Scientist: The target is an ACT domain-containing protein from Betaproteobacteria, with this sequence: MDLLVERVDVWAATIEDTPGGLANVLAALREAGADLQSIIARRAPEKPGTGVVFVTPLQGDRQIDAAAQVGFNVTRRLHSVRVMGRDRPGRAAELALKLADAGINLRGFSASVIGNQFVAYVAVDSLDDANRAIEALTKA

The starting minibinder is: SMEFFEFDENLSLDEAIKLATEVMKEYGAEKTNIIERKRFLLVLYKDPETGAEYAALINLQGRINAIFSVSPGFRRPQ

The predicted pose of the binder on its target:
Amino acid sequence: MDLLVERVDVWAATIEDTPGGLANVLAALREAGADLQSIIARRAPEKPGTGVVFVTPLQGDRQIDAAAQVGFNVTRRLHSVRVMGRDRPGRAAELALKLADAGINLRGFSASVIGNQFVAYVAVDSLDDANRAIEALTKA
Amino acid sequence: SMEFFEFDENLSLDEAIKLATEVMKEYGAEKTNIIERKRFLLVLYKDPETGAEYAALINLQGRINAIFSVSPGFRRPQ
Repeated sequence: MDLLVERVDVWAATIEDTPGGLANVLAALREAGADLQSIIARRAPEKPGTGVVFVTPLQGDRQIDAAAQVGFNVTRRLHSVRVMGRDRPGRAAELALKLADAGINLRGFSASVIGNQFVAYVAVDSLDDANRAIEALTKA
Repeated sequence: SMEFFEFDENLSLDEAIKLATEVMKEYGAEKTNIIERKRFLLVLYKDPETGAEYAALINLQGRINAIFSVSPGFRRPQ
């Protein structure tokens, strides 16, 4: 089974590490019509008392305006690559190491499994780096 | 599943290792080894309670590129 590798944009916001902080952000996006494919939230040890939420996709001015109002930096999206395929042991490590060996400096990395499907999001600094990542993951 | 770890700062390597280690404490994991390669560091972690193992991939320019779970006995390319 082949990997499906796609260029995507991911948006990030800092949120309060308090009850309801994430829910308020997601509610605002939902009210603006966002149909999110991925939502990832975590604490931000580098900024104590805060968390970070990453979402994709956002489409159209209504969703972008709503995102800006709840703290997303809508002018600096994360240039990213989504990788999908059948899961196997060590898949995340294989992916991350392949990109590192190709000399691609990553800005973010996530991997998860839903059933037997592997899904990863890889953020990079530029569209050029995203294209390099796609080439590294789809070629030998 | 692993959380999406996004870091945009270039730190000293010591600071990057410290930050990755602080992040891993939230997973209950302790640093066990540091492996240096041509283009990156690989910092290894293990949760002593569950045996779960993780790695942080740090670019030599001082940015944490990825944190991911690994299988016991994980081997890396030479």

Colleague: The structures and binding effects here may be plausible, but all are computed rather than measured.

Scientist: What does E26→R do, in the binder's first helix?

Colleague: Predicted binding is greatly reduced. E26 only grazes target P45, and the arginine variant has no reliable placement on the target. So faint a contact doesn't explain so large a loss.

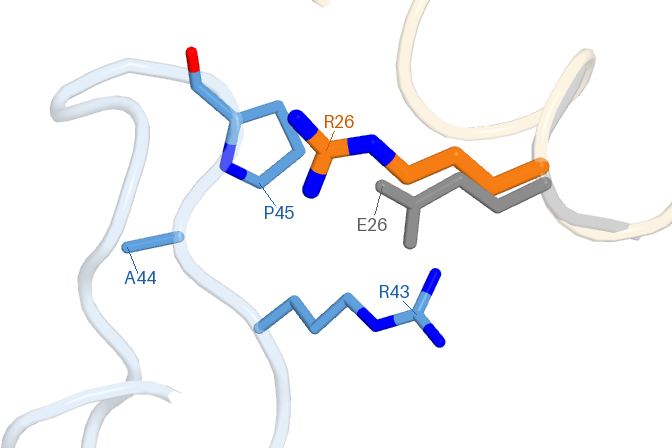
E26→R laid onto the earlier pose near target R43, A44 and P45, with the old side chain gray, the new one orange and target residues blue. These views use one predicted model apiece and draw its polar contacts as dashes; only those that persist from model to model count as bonds in the text.

Scientist: And F68→H, in the fifth strand?

Colleague: That design ranks far lower. F68 rests against A93 and A96 on a target helix, while histidine leaves the binding mode uncertain. Those alanines probably suit a nonpolar ring better than a smaller, polar one.

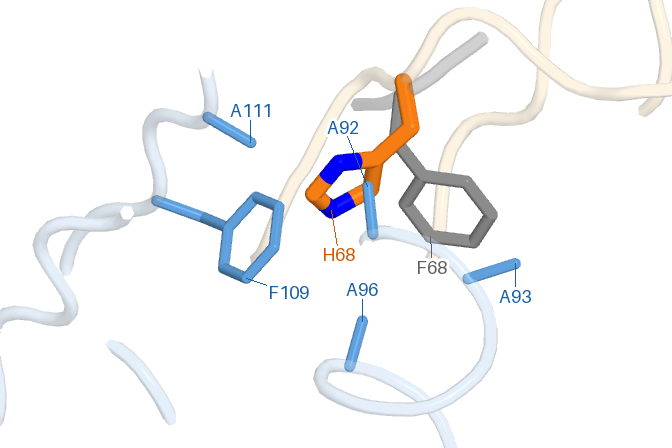
F68→H laid onto the earlier pose, with target A92, A93, A96 and F109.

Scientist: What about L57→D, in the fourth strand?

Colleague: Computed binding goes down sharply. L57 meets target A96, L97 and A100, further along that helix, and no convincing complex forms with aspartate. Burying a charge against this greasy surface is likely to be costly.

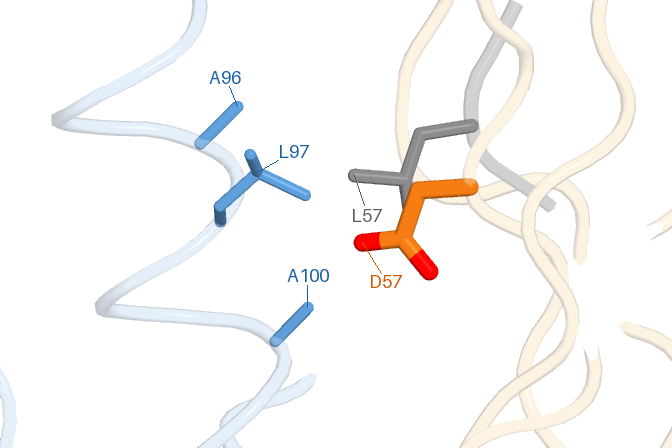
L57→D beside target A96, L97 and A100.

Scientist: How does F5→I/L19→F fare?

Colleague: It ranks much lower. In the binder's first strand, F5 lies against target R42 and shares a backbone hydrogen bond with target F109, while L19 in the first helix touches target E46. The variant can't be placed reliably, and either substitution could be responsible.

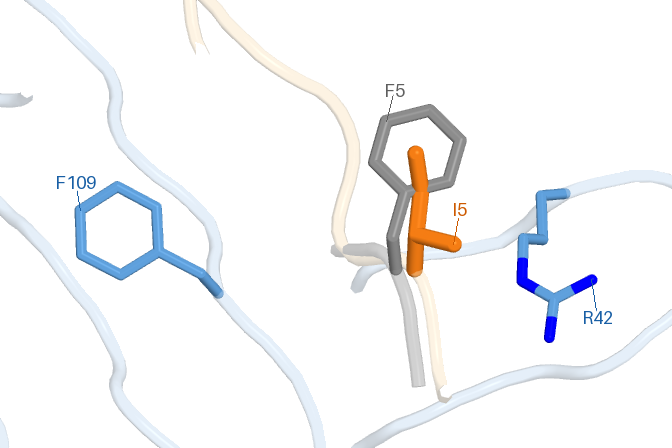
F5→I with target R42 and F109.

Scientist: What happens with L57→F/R63→A?

Colleague: Predicted binding is strongly reduced, leaving no dependable pose. From a binder loop, R63 contacts target R107, hydrogen-bonds to the target's L106 backbone and forms a salt bridge with its D125. Alanine can make neither bond, and phenylalanine at 57 may crowd the target helix, but the effects can't be separated.

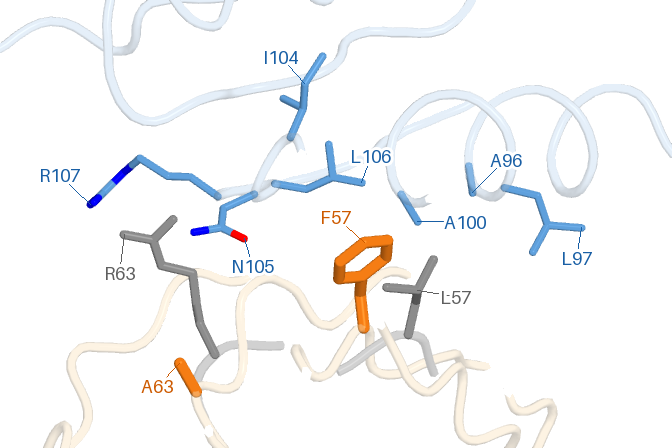
L57→F/R63→A with target A96, L97, A100, L106 and R107.

Scientist: And F5→W on its own?

Colleague: Predicted binding is essentially unchanged, so phenylalanine stays. Tryptophan only brushes target R42, R107, G108 and F109. The backbone bond to F109 disappears, as does binder F7's contact with target E46, suggesting that neither is indispensable.

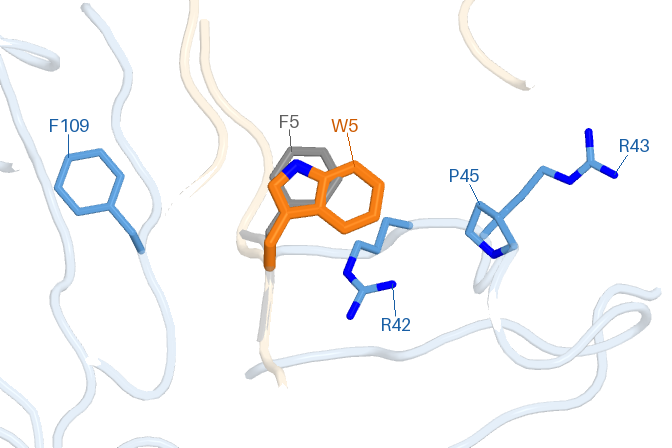
F5→W near target R42, R43, P45 and F109.

Scientist: What about F5→L/F7→V, both in the first strand?

Colleague: Computed binding goes far down. F7 touches target E46 and pairs its backbone with target R107, much as F5 does with F109. The variant has no trustworthy pose. Leucine and valine retain those backbone groups, so the missing aromatic bulk at either position may be the cause.

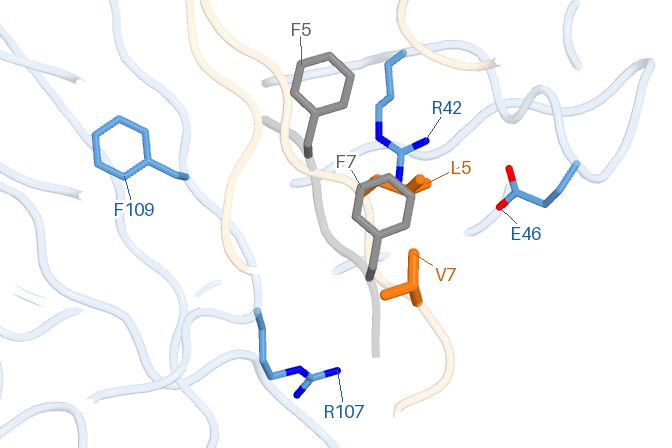
F5→L/F7→V with target R42, E46, R107 and F109.

Scientist: Between those positions, what does E6→Q do?

Colleague: It ranks about the same and isn't kept. Glutamine preserves the packing against target F54 and the backbone bond to target R42. It gives up target L78 and the salt bridge with target R107, and binder F74 loses target A93. The negative charge appears dispensable here.

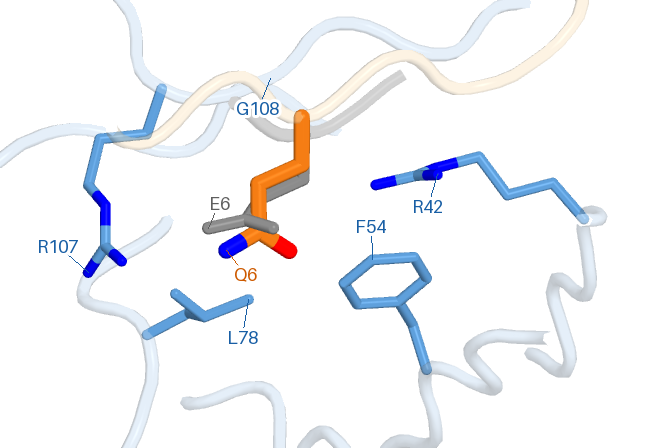
E6→Q among target R42, F54, L78 and R107.

Scientist: How about F5→V/N65→V?

Colleague: Predicted binding is much reduced, with no clear docking. N65, in the binder's fifth strand, nestles against target N105 and L106, hydrogen-bonding to the former and to the latter's backbone. Valine's side chain can't do that, although losing the F5 ring may also matter.

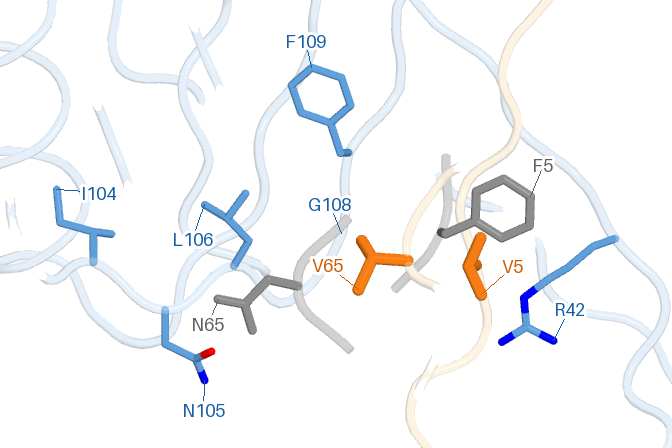
F5→V/N65→V with target R42, N105, L106 and F109.

Scientist: And F4→V/N65→T?

Colleague: This design ranks far lower, and its placement is uncertain. F4 reaches from the binder's opening loop to I40, F54, G108, F109 and S110 on the target's strands. Valine probably covers too little of that surface, and threonine may not reach asparagine's partners.

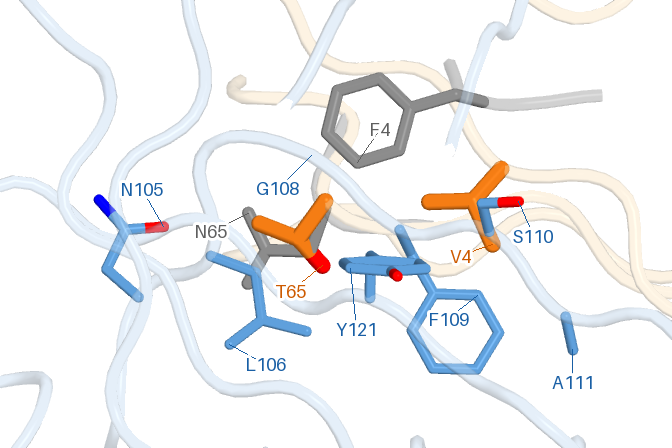
F4→V/N65→T laid onto the earlier pose, with target N105, L106, G108, F109 and S110.

Scientist: What comes of E3→F/N65→L?

Colleague: Computed binding goes down steeply. Binder E3, in the opening loop, leans on target R42, but the new contacts can't be assigned. Leucine is close to asparagine in size yet lacks its hydrogen-bonding amide, a plausible cause, though E3→F could contribute.

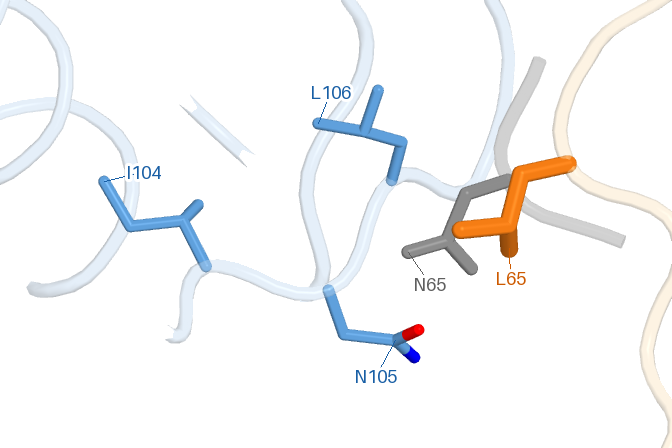
N65→L beside target I104, N105 and L106.

Scientist: What about F4→W/F40→Y?

Colleague: Predicted binding is improved, and this replaces the start as the best design so far. In the binder's third strand, Y40 keeps phenylalanine's contacts with target L97 and A100 and adds a hydrogen bond to target D101, as its hydroxyl allows. W4 only skims target R42, G108 and F109 in this model, while binder L57 loses target L97 and binder F74 loses target A93. The new bond may help, but the contacts don't fully explain the gain, and neither substitution is tested alone.

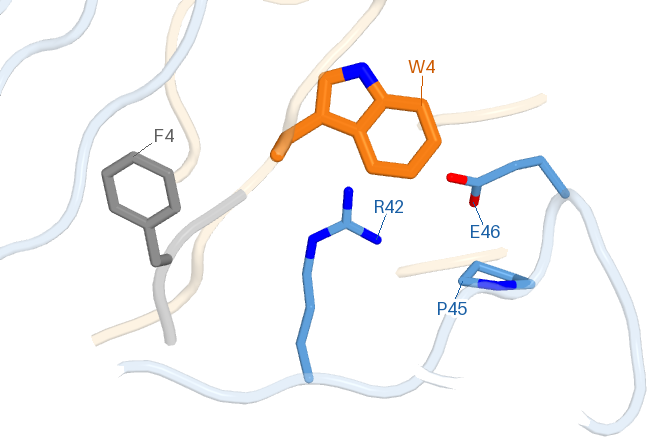
F4→W with the old binder laid onto the new pose, near target R42, P45 and E46.

Scientist: From that design, what does W4→R/F5→M do?

Colleague: It ranks much lower. Both rings touch the target lightly beforehand, around its R42 and G108. Afterward, R4 meets target F54 and M5 has no lasting contact. Gains elsewhere, including a salt bridge from binder D8 to target R107, don't compensate. The contacts explain little, though arginine may be unwelcome near the target's own arginines.

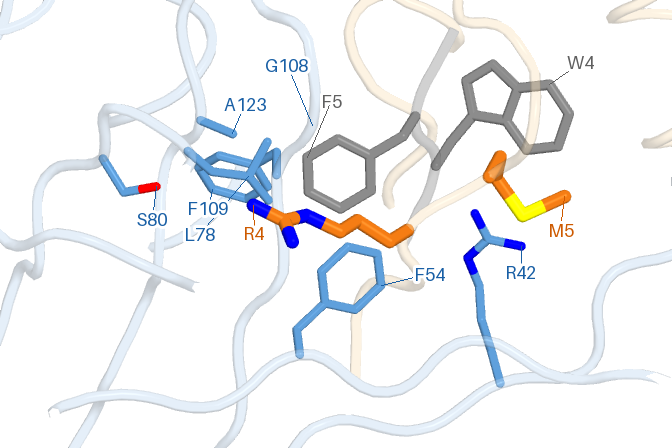
W4→R/F5→M with target R42, F54, G108 and F109.

Scientist: And E3→Y/N65→Y?

Colleague: Predicted binding is greatly reduced. E3's contact with target R42 and N65's bonds to target N105 and L106 give way to an unresolved binding mode. Tyrosine may be too bulky at 65, but again a second substitution clouds the cause.

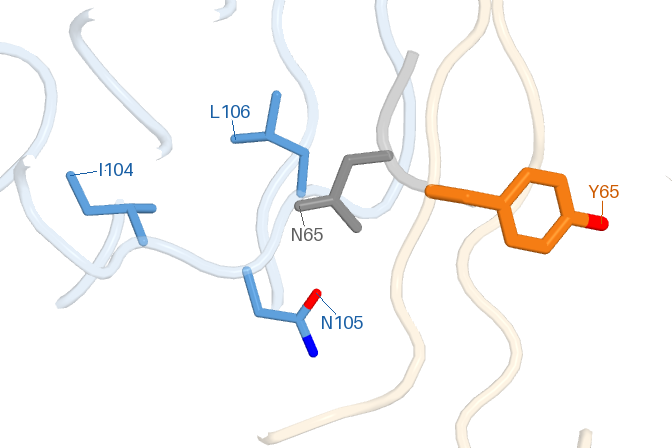
N65→Y laid onto the earlier pose, with target I104, N105 and L106.

Scientist: What does S71→P do, in the loop after the fifth strand?

Colleague: Computed binding goes up, and the substitution is carried forward. Serine hardly reaches P89 and G90 in a target loop, whereas proline settles against both. Its ring offers more nonpolar surface and may also stiffen the binder's loop.

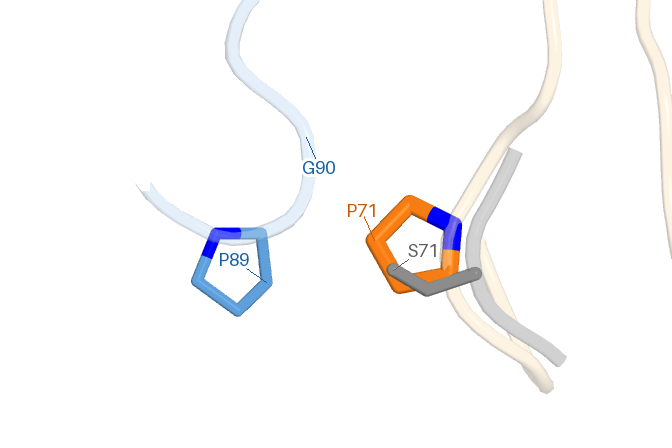
S71→P beside target P89 and G90.

Scientist: Further along the binder, what about F74→W/R76→P?

Colleague: That ranks higher and becomes the best design so far. F74 touches only target A93 by now, while the larger W74 spans A93 and L97. Binder position 76 goes from no stable contact to a light touch on target L97. Binder F5 regains its backbone bond with target F109, and binder R39 eases off target G103. Better helix coverage and a stiffer loop could both contribute.

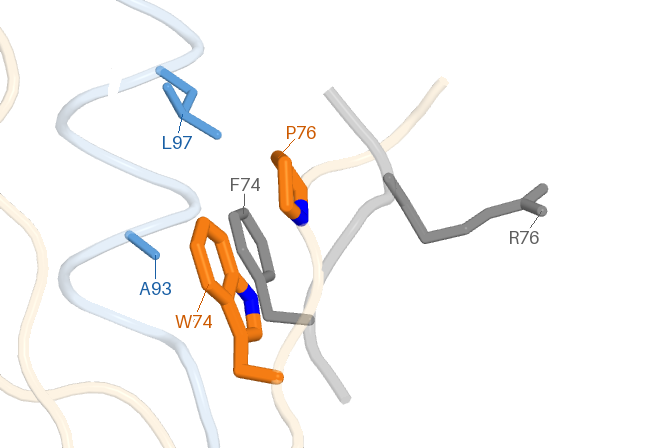
F74→W/R76→P with target A93 and L97.

Scientist: How does E6→R/W74→V compare?

Colleague: Computed binding goes down a long way. E6 now forms salt bridges with the target's R76 and R107. Arginine still packs against target F54, but puts a positive charge beside R107. Valine loses tryptophan's hold on target A93 and L97. Since glutamine is tolerated at position 6 in the starting design, repulsion or lost helix packing seems likelier than the missing salt bridges alone.

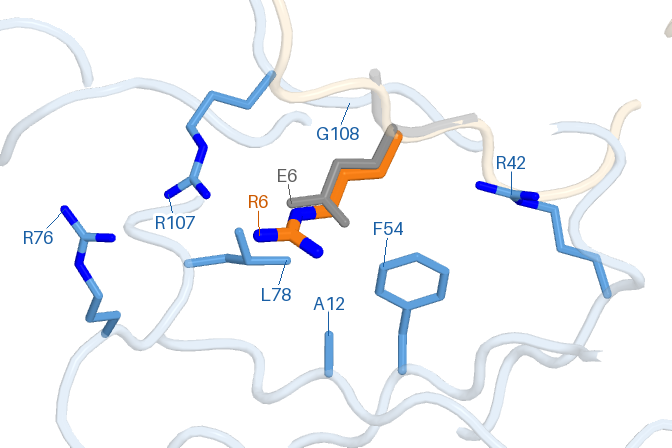
E6→R among target R42, F54, R76, L78 and R107.

Scientist: And M2→E/F7→S?

Colleague: Predicted binding is sharply reduced. In the binder's opening loop, M2 pairs its backbone with target A111 and rests on target S112, while F7 grazes target E46 and R107. Neither replacement holds a contact. Binder W4 also loses target V10 and G108, and binder E6 its bridge to target R76, so the whole segment may sit less securely.

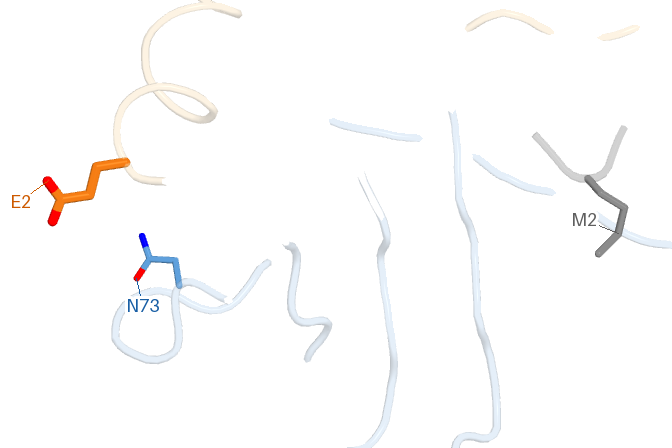
M2→E with the old binder laid onto the new pose, near target N73.

Scientist: What about R39→K, in the loop before the third strand?

Colleague: Predicted binding is about the same, so arginine stays. R39 lightly touches target A100 through G103, whereas lysine lies against target D101 and hydrogen-bonds to its backbone. The closer contact brings no evident benefit.

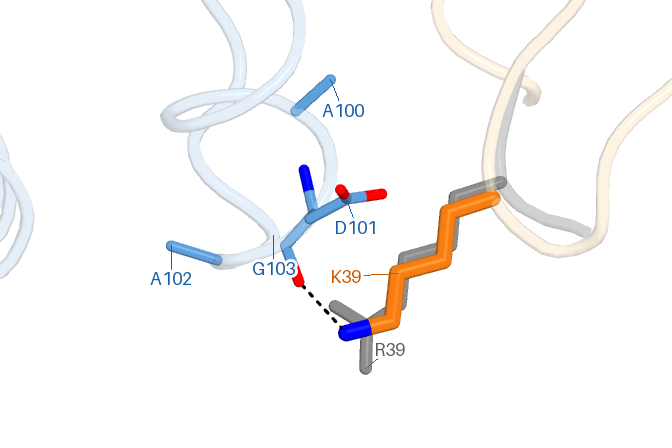
R39→K with target A100, D101, A102 and G103.

Scientist: Which design is best overall?

Colleague: The one carrying F4→W/F40→Y/S71→P/F74→W/R76→P ranks far higher than the start, and its interface is predicted with confidence. Its sequence is: SMEWFEFDENLSLDEAIKLATEVMKEYGAEKTNIIERKRYLLVLYKDPETGAEYAALINLQGRINAIFSVPPGWRPPQ

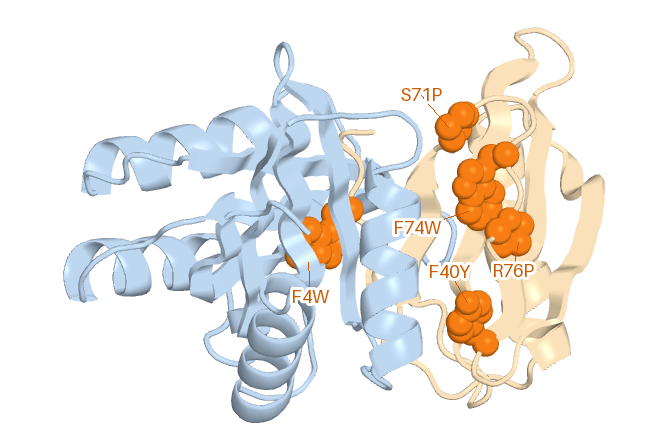
The final complex, with the target pale blue, the binder pale orange and side chains that differ from the start as orange spheres.

Scientist: So what does this target want from a binder?

Colleague: The predictions favor nonpolar coverage of the target helix from A92 to A100, supplied by binder Y40, L42, L57, F68 and W74, with P71 against the neighboring target loop.

Along the target's strands, they favor aromatic residues at binder positions 4 and 5. In the final model, W4 packs broadly, including against target V10, I40, F54 and Y121, while binder M2 and F5 pair their backbones with target A111 and F109. Binder position 6 takes glutamate or glutamine beside the target's arginines. Binder R63 and N65 supply polar bonds to target N105, L106 and D125, though neither is changed in isolation.

The clearest things to avoid are aspartate at binder position 57, histidine at 68 and arginine at 26. E26 forms a salt bridge with target R43 in the final model, which may explain why reversing its charge fares badly. Paired substitutions also argue, less directly, against replacing N65, putting a positive charge at 4 or 6, or removing the aromatic rings at 4, 5, 7 and 74.